# Editing a nanobody against a Thermoprotei transcriptional regulator

The target is a transcriptional regulator from Thermoprotei: MGLVSSLSDKVAEVLSSKTRVKILKLLCEHGSLNISAIVRLTKLNHKVVKKGLQYLIEQGVIYEISLGRVKTYRLNPANPVARVIYELFTS

The starting nanobody, numbered sequentially along its chain: QVQLQESGGGLVQAGGSLRLSCAASGRTSDISRMGWFRQAPGKEREFVAAVMRLIGKTYNADSVKGRFTISRDNAKNTVSLQMNSLKPEDTAVYYCAAQVFGSPRPDEYDYWGQGTQVTVSS

Folding the sequences together gives this model.
């Protein structure tokens, strides 16, 4: 046991939601997207997408960037979980 | 921001073996994939092999399957290409290439080495 769960355990936890998997695949494919684009491309409702994004931000897997009034989301290159997920979904 | 240095090229007889190495320096934590390409005189550059940095999945061109093995050493930030059963048609300049995390062109490599000559004589 350490202060951080094993990398594989954390990846499994992050990928345990179909919503989160769909969001992450899109961000790997497109680099960054705003919430409206994520909703349109996933075909999920806005509330579900927002909760998925909030979880991913809380876990440090993605982060939010403000471009004026528009908020976009992208994978966090400093996060080891994000780096593994990127490789999995771009392999 | 990433520099790539190939080594291990040279002259070898057909049927022989050679091992290429590529050392990465700079912002190596950004690298998600490293690979080898080659270019023979008068031909277009072609893909040879690649490996994902973290998950370790490897890819080989059909022309080299069973003969070439790519491997990585993340502690040294190197990738190697073991080339066995070499043929004269393997003669080319071999280039190391790297793709970085989050690149908007996930099917293209962002950084390239200067190349190392491999010559296979019959």
């Amino acid at each position: 046991m350490g202060l951080v769960s094993s990398l594989s355990d954390k990846v499994a936890e992050v990928l345990s939601s179909k919503t989160r998997v769909k969001i992450l695949k899109l961000l790997c494919e497109h680099g960054s997207l705003n919430i409206s684009a994520i909703v349109r491309l996933t075909k999920l409702n806005h509330k579900v997408v927002k909760k998925g994004l909030q979880y991913l931000i809380e876990q440090g897997v993605i982060y939010e960037i403000s471009l004026g009034r528009v908020k976009t989301y992208r994978l966090n290159p400093a996060n080891p979980v994000a780096r593994v997920i990127y490789e999995l979904f771009t392999s | 921001q990433v520099q790539l240095q190939e080594s291990g090229g040279g002259l070898v007889q057909a049927g022989g073996s050679l091992r290429l190495s590529c050392a990465a320096s700079g912002r190596t934590s950004d690298i998600s994939r490293m690979g080898w390409f080659r270019q023979a005189p008068g031909k277009e550059r072609e893909f040879v092999a690649a490996v994902m940095r973290l998950i370790g999945k490897t890819y080989n061109a059909d022309s080299v399957k069973g003969r070439f093995t790519i491997s990585r050493d993340n502690a040294k930030n190197t990738v190697s290409l073991q080339m066995n059963s070499l043929k004269p048609e393997d003669t080319a300049v071999y280039y190391c290439a790297a793709q970085v995390f989050g690149s908007p062109r996930p099917d293209e490599y962002d950084y390239w080495g200067q190349g190392t000559q491999v010559t296979v004589s019959s």

Every structure here, and every gain, loss or tie in binding, is computed rather than measured.

## Candidate 1

Problem: Binder P106, in CDR3, grazes target Y86. Is P106K predicted to enhance affinity, reduce it or be neutral?

Solution: Neutral, so the starting design remains our template. K106 rests against target T90, and binder S29 and D30 gain polar contacts with target R83, without evident benefit.

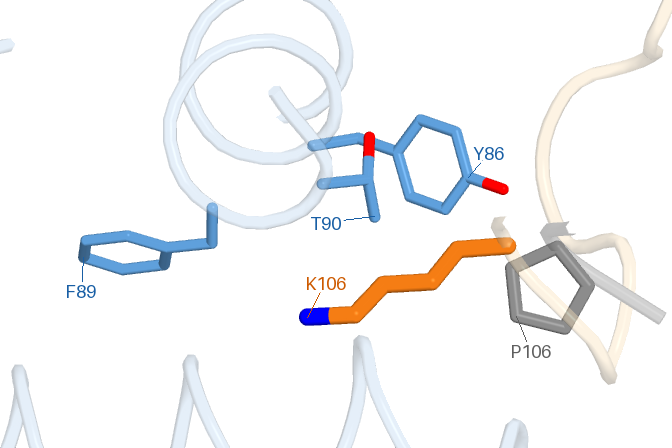
P106K near target Y86, F89 and T90, with the old side chain gray, the new one orange and target residues blue. Here and below, any dashes link polar atoms that lie close in one sampled model; the text counts only contacts that most of the models share.

## Candidate 2

Problem: Binder L54, in CDR2, lies against target R83, V84 and E87, its backbone hydrogen-bonding to E87. With L54K, does the modelled hold change?

Solution: Yes, it weakens greatly, and the template stays. No reliable pose emerges. Lysine probably suits neither the target's nonpolar V84 nor its positive R83.

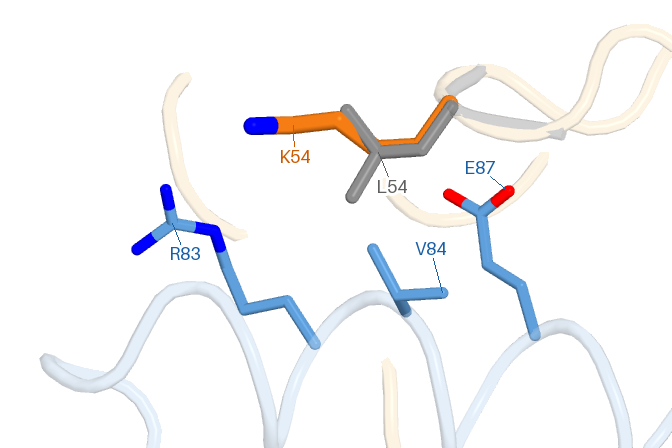
L54K laid onto the template's pose, beside target R83, V84 and E87.

## Candidate 3

Problem: Binder M52, in CDR2, contacts target E87 and S91. Judge M52N: does predicted binding drop?

Solution: Yes, sharply, so methionine stays. The binder cannot be placed with confidence; short, polar asparagine may fail to fill methionine's space.

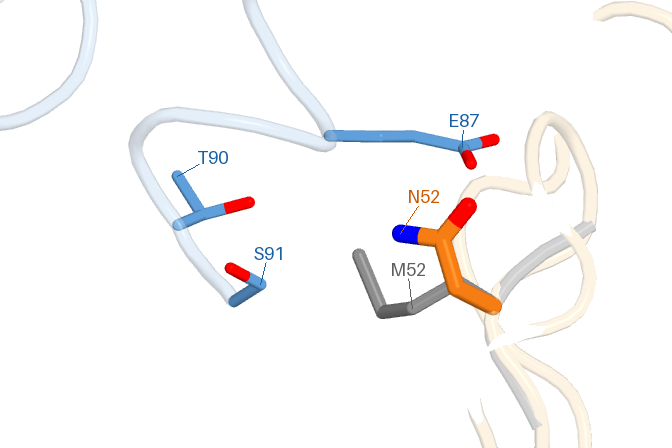
M52N overlaid on the template's pose, with target E87, T90 and S91.

## Candidate 4

Problem: Binder Y59, in CDR2, brushes target S91. How would you categorise Y59N's computed effect on affinity?

Solution: Enhancing, and Y59N enters the template. N59 makes no lasting target contact, but binder S29 and S103 gain backbone hydrogen bonds to target R83 and Y86, respectively. The benefit may be indirect.

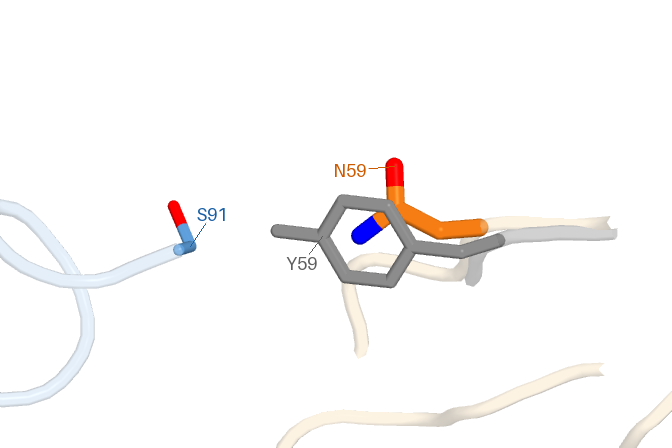
Y59N beside target S91.

## Candidate 5

Problem: Binder D30, in CDR1, hardly meets target R83, while binder L54 covers target R83, V84 and E87. Does D30E/L54Q alter the predicted grip?

Solution: Yes, it loosens, and neither edit is kept. E30 has no stable contact, and Q54 retains leucine's partners. Despite new contacts elsewhere, binder S29 loses its bond to target R83. Added polarity at 54 may hurt, but the edits' effects cannot be separated.

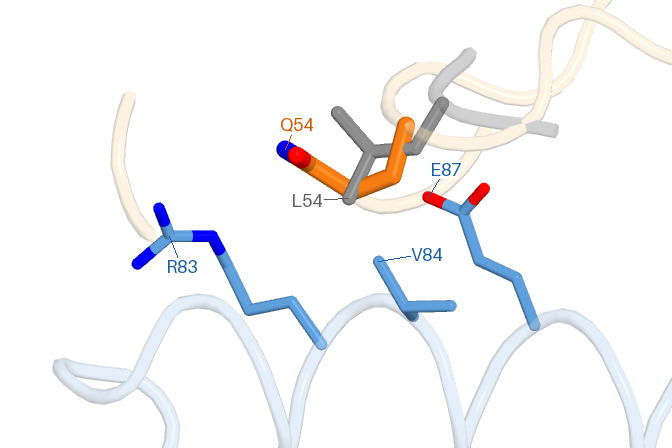
L54Q with target R83, V84 and E87.

## Candidate 6

Problem: Binder M52 still meets target E87 and S91. On the template carrying Y59N, does M52N lower expected binding?

Solution: Yes, steeply again, and it is discarded. No dependable pose appears, reinforcing the idea that methionine's packing matters.

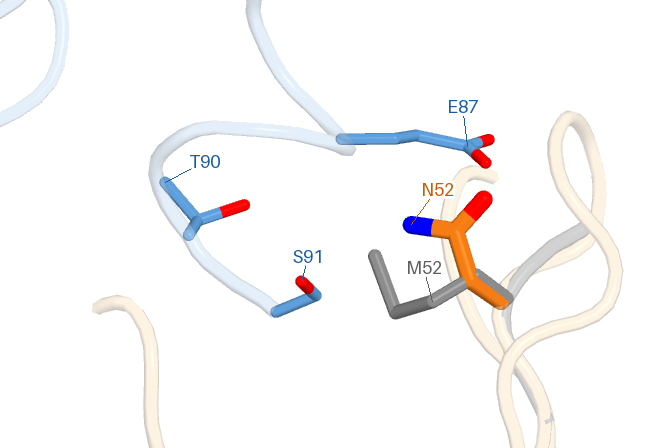
M52N placed on the template's pose, near target E87, T90 and S91.

## Candidate 7

Problem: Binder F101, in CDR3, nestles against target L75, P77, R83 and Y86; binder M52 touches target E87 and S91. Should M52N/F101W enhance, reduce or preserve predicted affinity?

Solution: It reduces it greatly, leaving the template unchanged. The pose is uncertain. Because M52N alone does similar damage, we learn little about tryptophan.

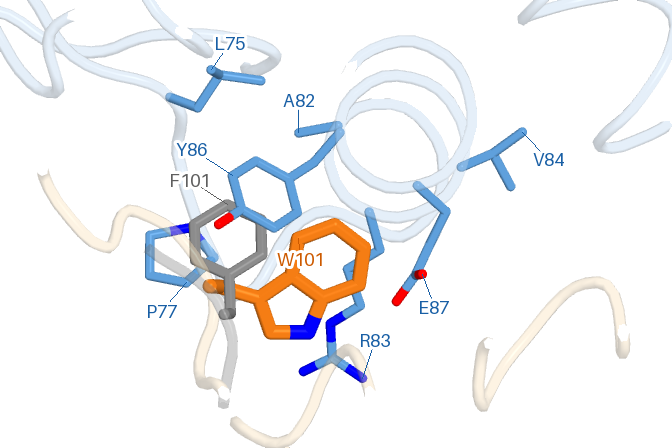
F101W among target L75, P77, R83, Y86 and E87.

## Candidate 8

Problem: Binder V100, in CDR3, skims target Y86. If we swap in V100M, is the binder predicted to hold on differently?

Solution: Not really, so valine stays. Methionine also just skims Y86, suggesting that this side chain contributes little to the interface.

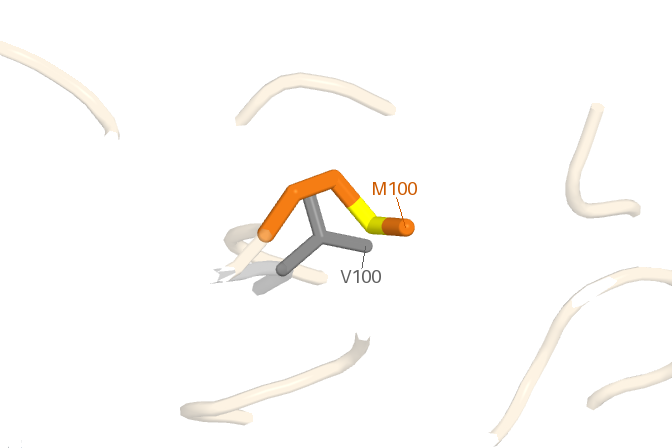
V100M, with no target residue close enough to draw.

## Candidate 9

Problem: Binder F101 sits against target L75, P77, R83 and Y86. Judge F101Y: does computed binding fall?

Solution: No, it climbs, and F101Y joins the template. Tyrosine trades target L75 for packing and a hydrogen bond with E87. Binder R33 gains a hydrogen bond to target T90, while binder G102 loses one to target Y86. The hydroxyl probably helps by adding a polar contact while the ring keeps packing.

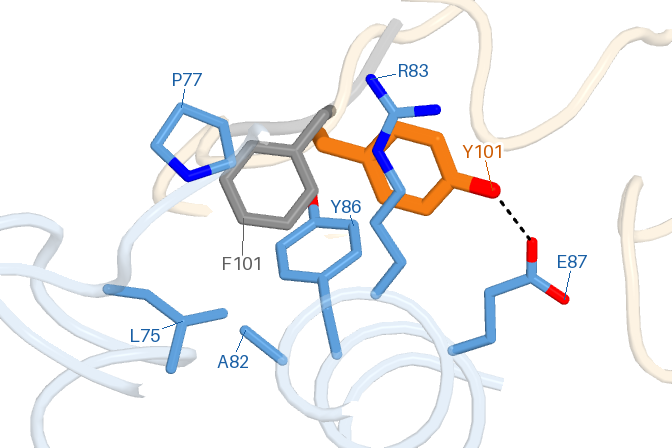
F101Y among target L75, P77, R83, Y86 and E87.

## Candidate 10

Problem: Binder S32, in CDR1, leans on target Y86, to which binder S103, in CDR3, makes a backbone hydrogen bond. Is S32A/S103Y enhancing, reducing or neutral for modelled affinity?

Solution: Enhancing, and both edits carry forward. A32 still meets target Y86. Y103 hydrogen-bonds to the backbone of target H30 and lies against G31, while binder P104 gains packing with target C28 and Y86. Binder P106 loses its packing on target T90. The broader CDR3 footprint may explain the gain, though neither edit is tested alone.

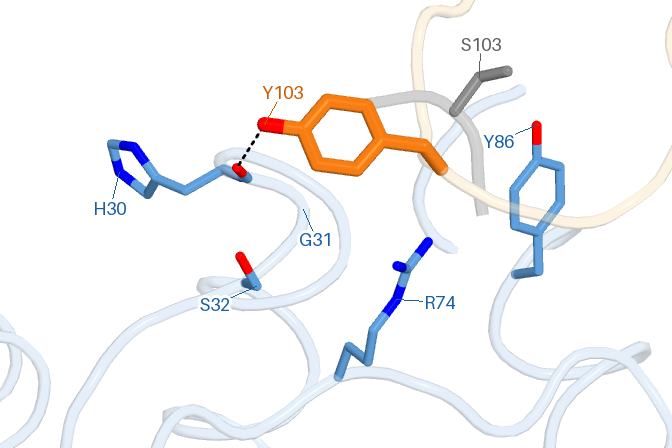
S103Y near target H30, G31, S32, R74 and Y86.

## Candidate 11

Problem: Binder D30 now forms a salt bridge with target R83, and binder P104 fits against target C28, G31 and Y86. Does D30N/P104Q change the expected hold?

Solution: Yes, it slips, so the template stands. N30 makes a hydrogen bond in place of the salt bridge, Q104 only grazes target Y86, and binder Y103 loses its bond to target H30. Either edit could be responsible.

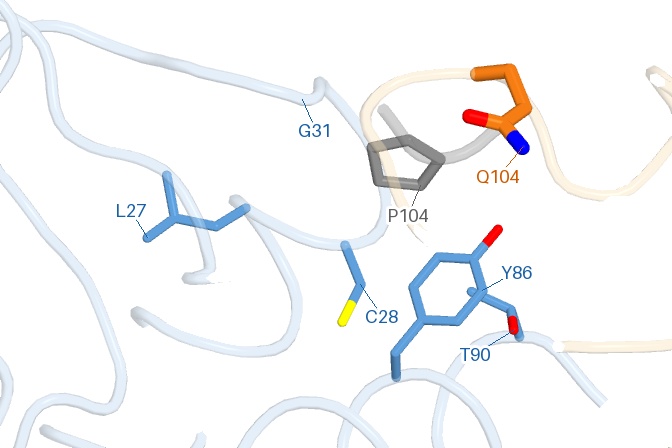
P104Q near target C28, G31 and Y86.

## Candidate 12

Problem: Binder P104 contacts target C28, G31 and Y86 from CDR3. Does predicted binding drop with P104W?

Solution: Yes, it drops, and proline stays. Tryptophan reaches target G31, L75 and Y86, but binder Y103 loses target H30 and G31. The bulky replacement may shift the loop, displacing its neighbor.

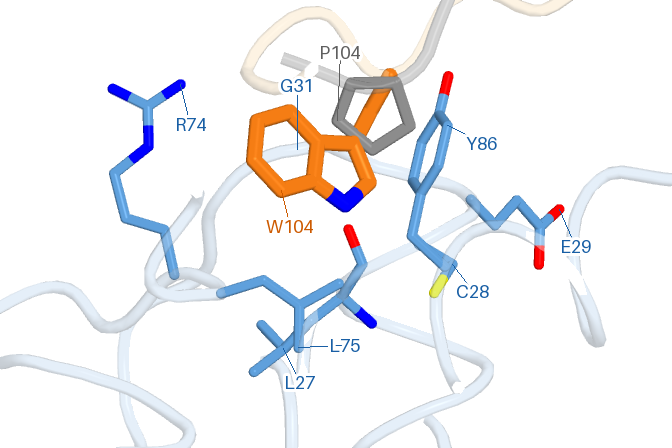
P104W among target C28, G31, L75 and Y86.

## Candidate 13

Problem: In CDR1, binder S29 makes a backbone hydrogen bond to target R83, and binder D30 pairs with that arginine's charge. How would you classify S29A/D30V for predicted affinity?

Solution: Strongly reducing; neither edit is retained. A29 preserves the backbone bond, but V30 scarcely reaches target R83, and binder R33 loses a hydrogen bond to target T90. The missing salt bridge is a plausible cause, though D30V is not isolated.

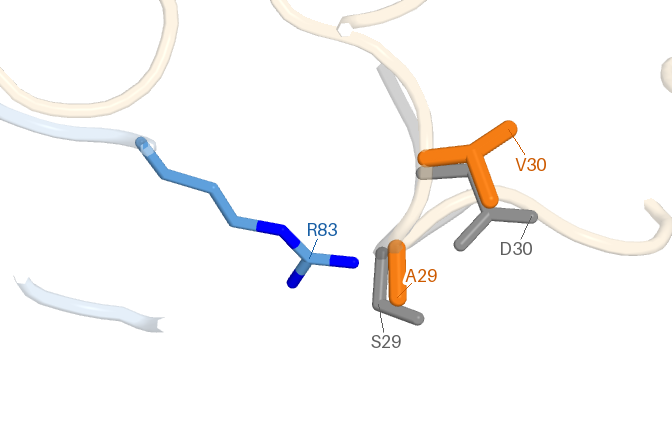
S29A/D30V beside target R83.

## Candidate 14

Problem: Binder L54 spans target R83, V84 and E87. Swap in L54N: is the computed grip any different?

Solution: Yes, it is far weaker, so leucine remains. Asparagine keeps its contacts with target E87 and even adds a hydrogen bond, but leaves R83 and V84. Nonpolar bulk seems more valuable here than another polar contact.

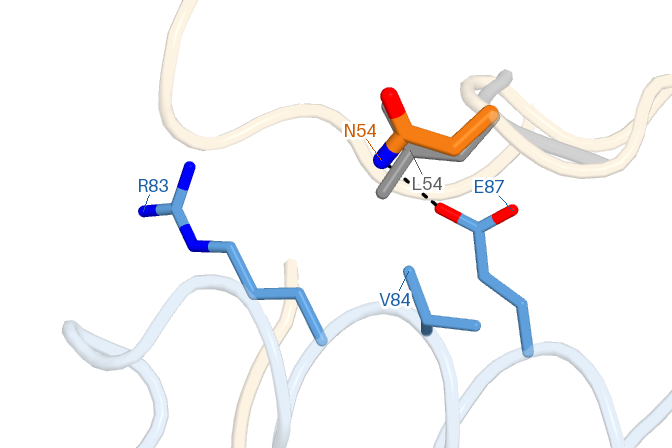
L54N with target R83, V84 and E87.

## Candidate 15

Problem: Binder Y101 touches target R83, Y86 and E87, hydrogen-bonding to the last; binder P106 brushes target T90. Judge Y101D/P106Y: does modelled binding decline?

Solution: Yes, severely, and the template is retained. No trustworthy pose results. Replacing a ring with a negative charge near target E87 may be costly, although P106Y could contribute.

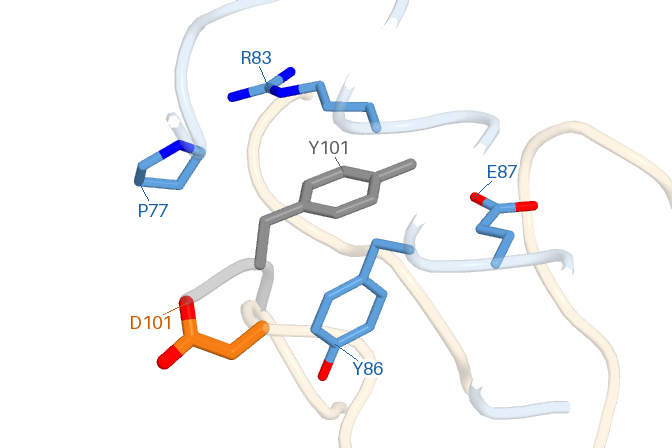
Y101D laid onto the template's pose, with target P77, R83, Y86 and E87.

## Candidate 16

Problem: Binder A32 rests on target Y86. Is A32D expected to be affinity-enhancing, affinity-reducing or neutral?

Solution: Reducing, by a wide margin, so alanine stays. Without a reliable pose, we can only infer that a larger, charged group fits poorly beside the target's aromatic Y86 and acidic E87.

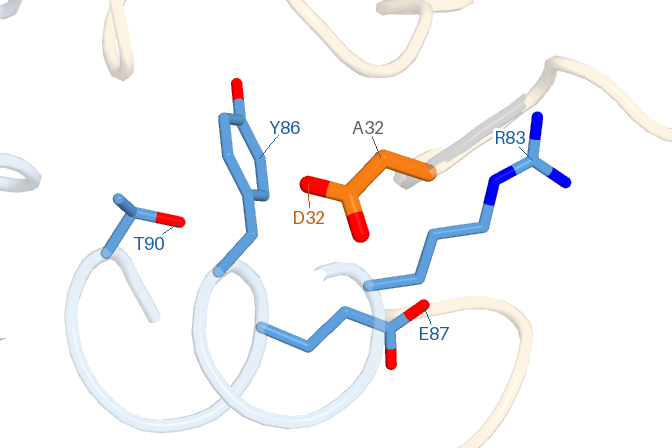
A32D overlaid on the template's pose, near target R83, Y86, E87 and T90.

## Candidate 17

Problem: Binder P104 lies against target C28, G31 and Y86. With P104I, does the predicted hold differ?

Solution: Yes, it weakens, and the edit is dropped. Isoleucine finds no consistent contact. Binder G102 gains a backbone bond to target R74, but binder Y103 loses target H30 and G31. Proline's rigid ring probably shapes the loop in a way that hydrophobicity alone cannot.

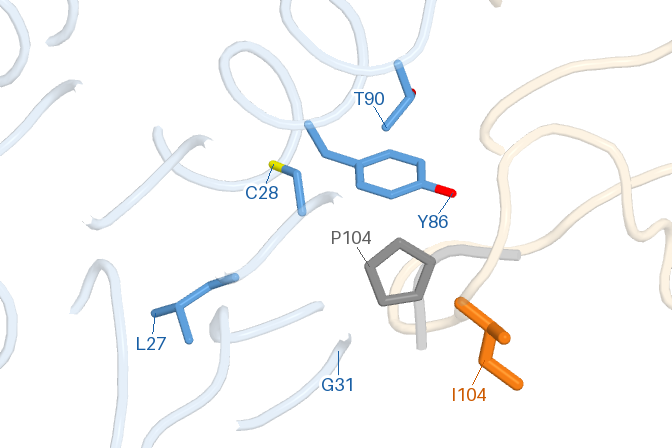
P104I near target C28, G31 and Y86.

## What this target wants

The best design carries S32A/Y59N/F101Y/S103Y and is predicted to bind far better than the starting nanobody.

Its sequence: QVQLQESGGGLVQAGGSLRLSCAASGRTSDIARMGWFRQAPGKEREFVAAVMRLIGKTNNADSVKGRFTISRDNAKNTVSLQMNSLKPEDTAVYYCAAQVYGYPRPDEYDYWGQGTQVTVSS

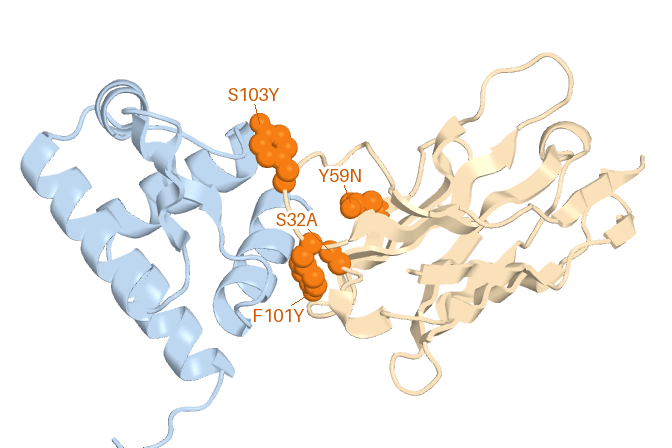
The final complex, with the target pale blue, the binder pale orange and the S32A/Y59N/F101Y/S103Y side chains as orange spheres.

The predictions favor a binder that covers the target helix from R83 to T90. In CDR2, they favor sizeable nonpolar side chains: binder M52 against target E87 and S91, and binder L54 across target R83, V84 and E87. Asparagine is preferred to tyrosine at binder position 59, apparently indirectly.

In CDR1, they favor a small residue at 32 against target Y86, and probably aspartate at 30 opposite target R83, though that position is only ever edited alongside another.

In CDR3, they favor tyrosine at 101, which combines aromatic packing with a hydrogen bond to target E87. Binder Y103 and P104 appear to work together to reach target C28, H30 and G31: every candidate replacing that proline loses the bond to H30.

The predictions argue against asparagine at binder position 52, polar or charged residues at 54, aspartate at 32 and probably at 101, and replacing P104.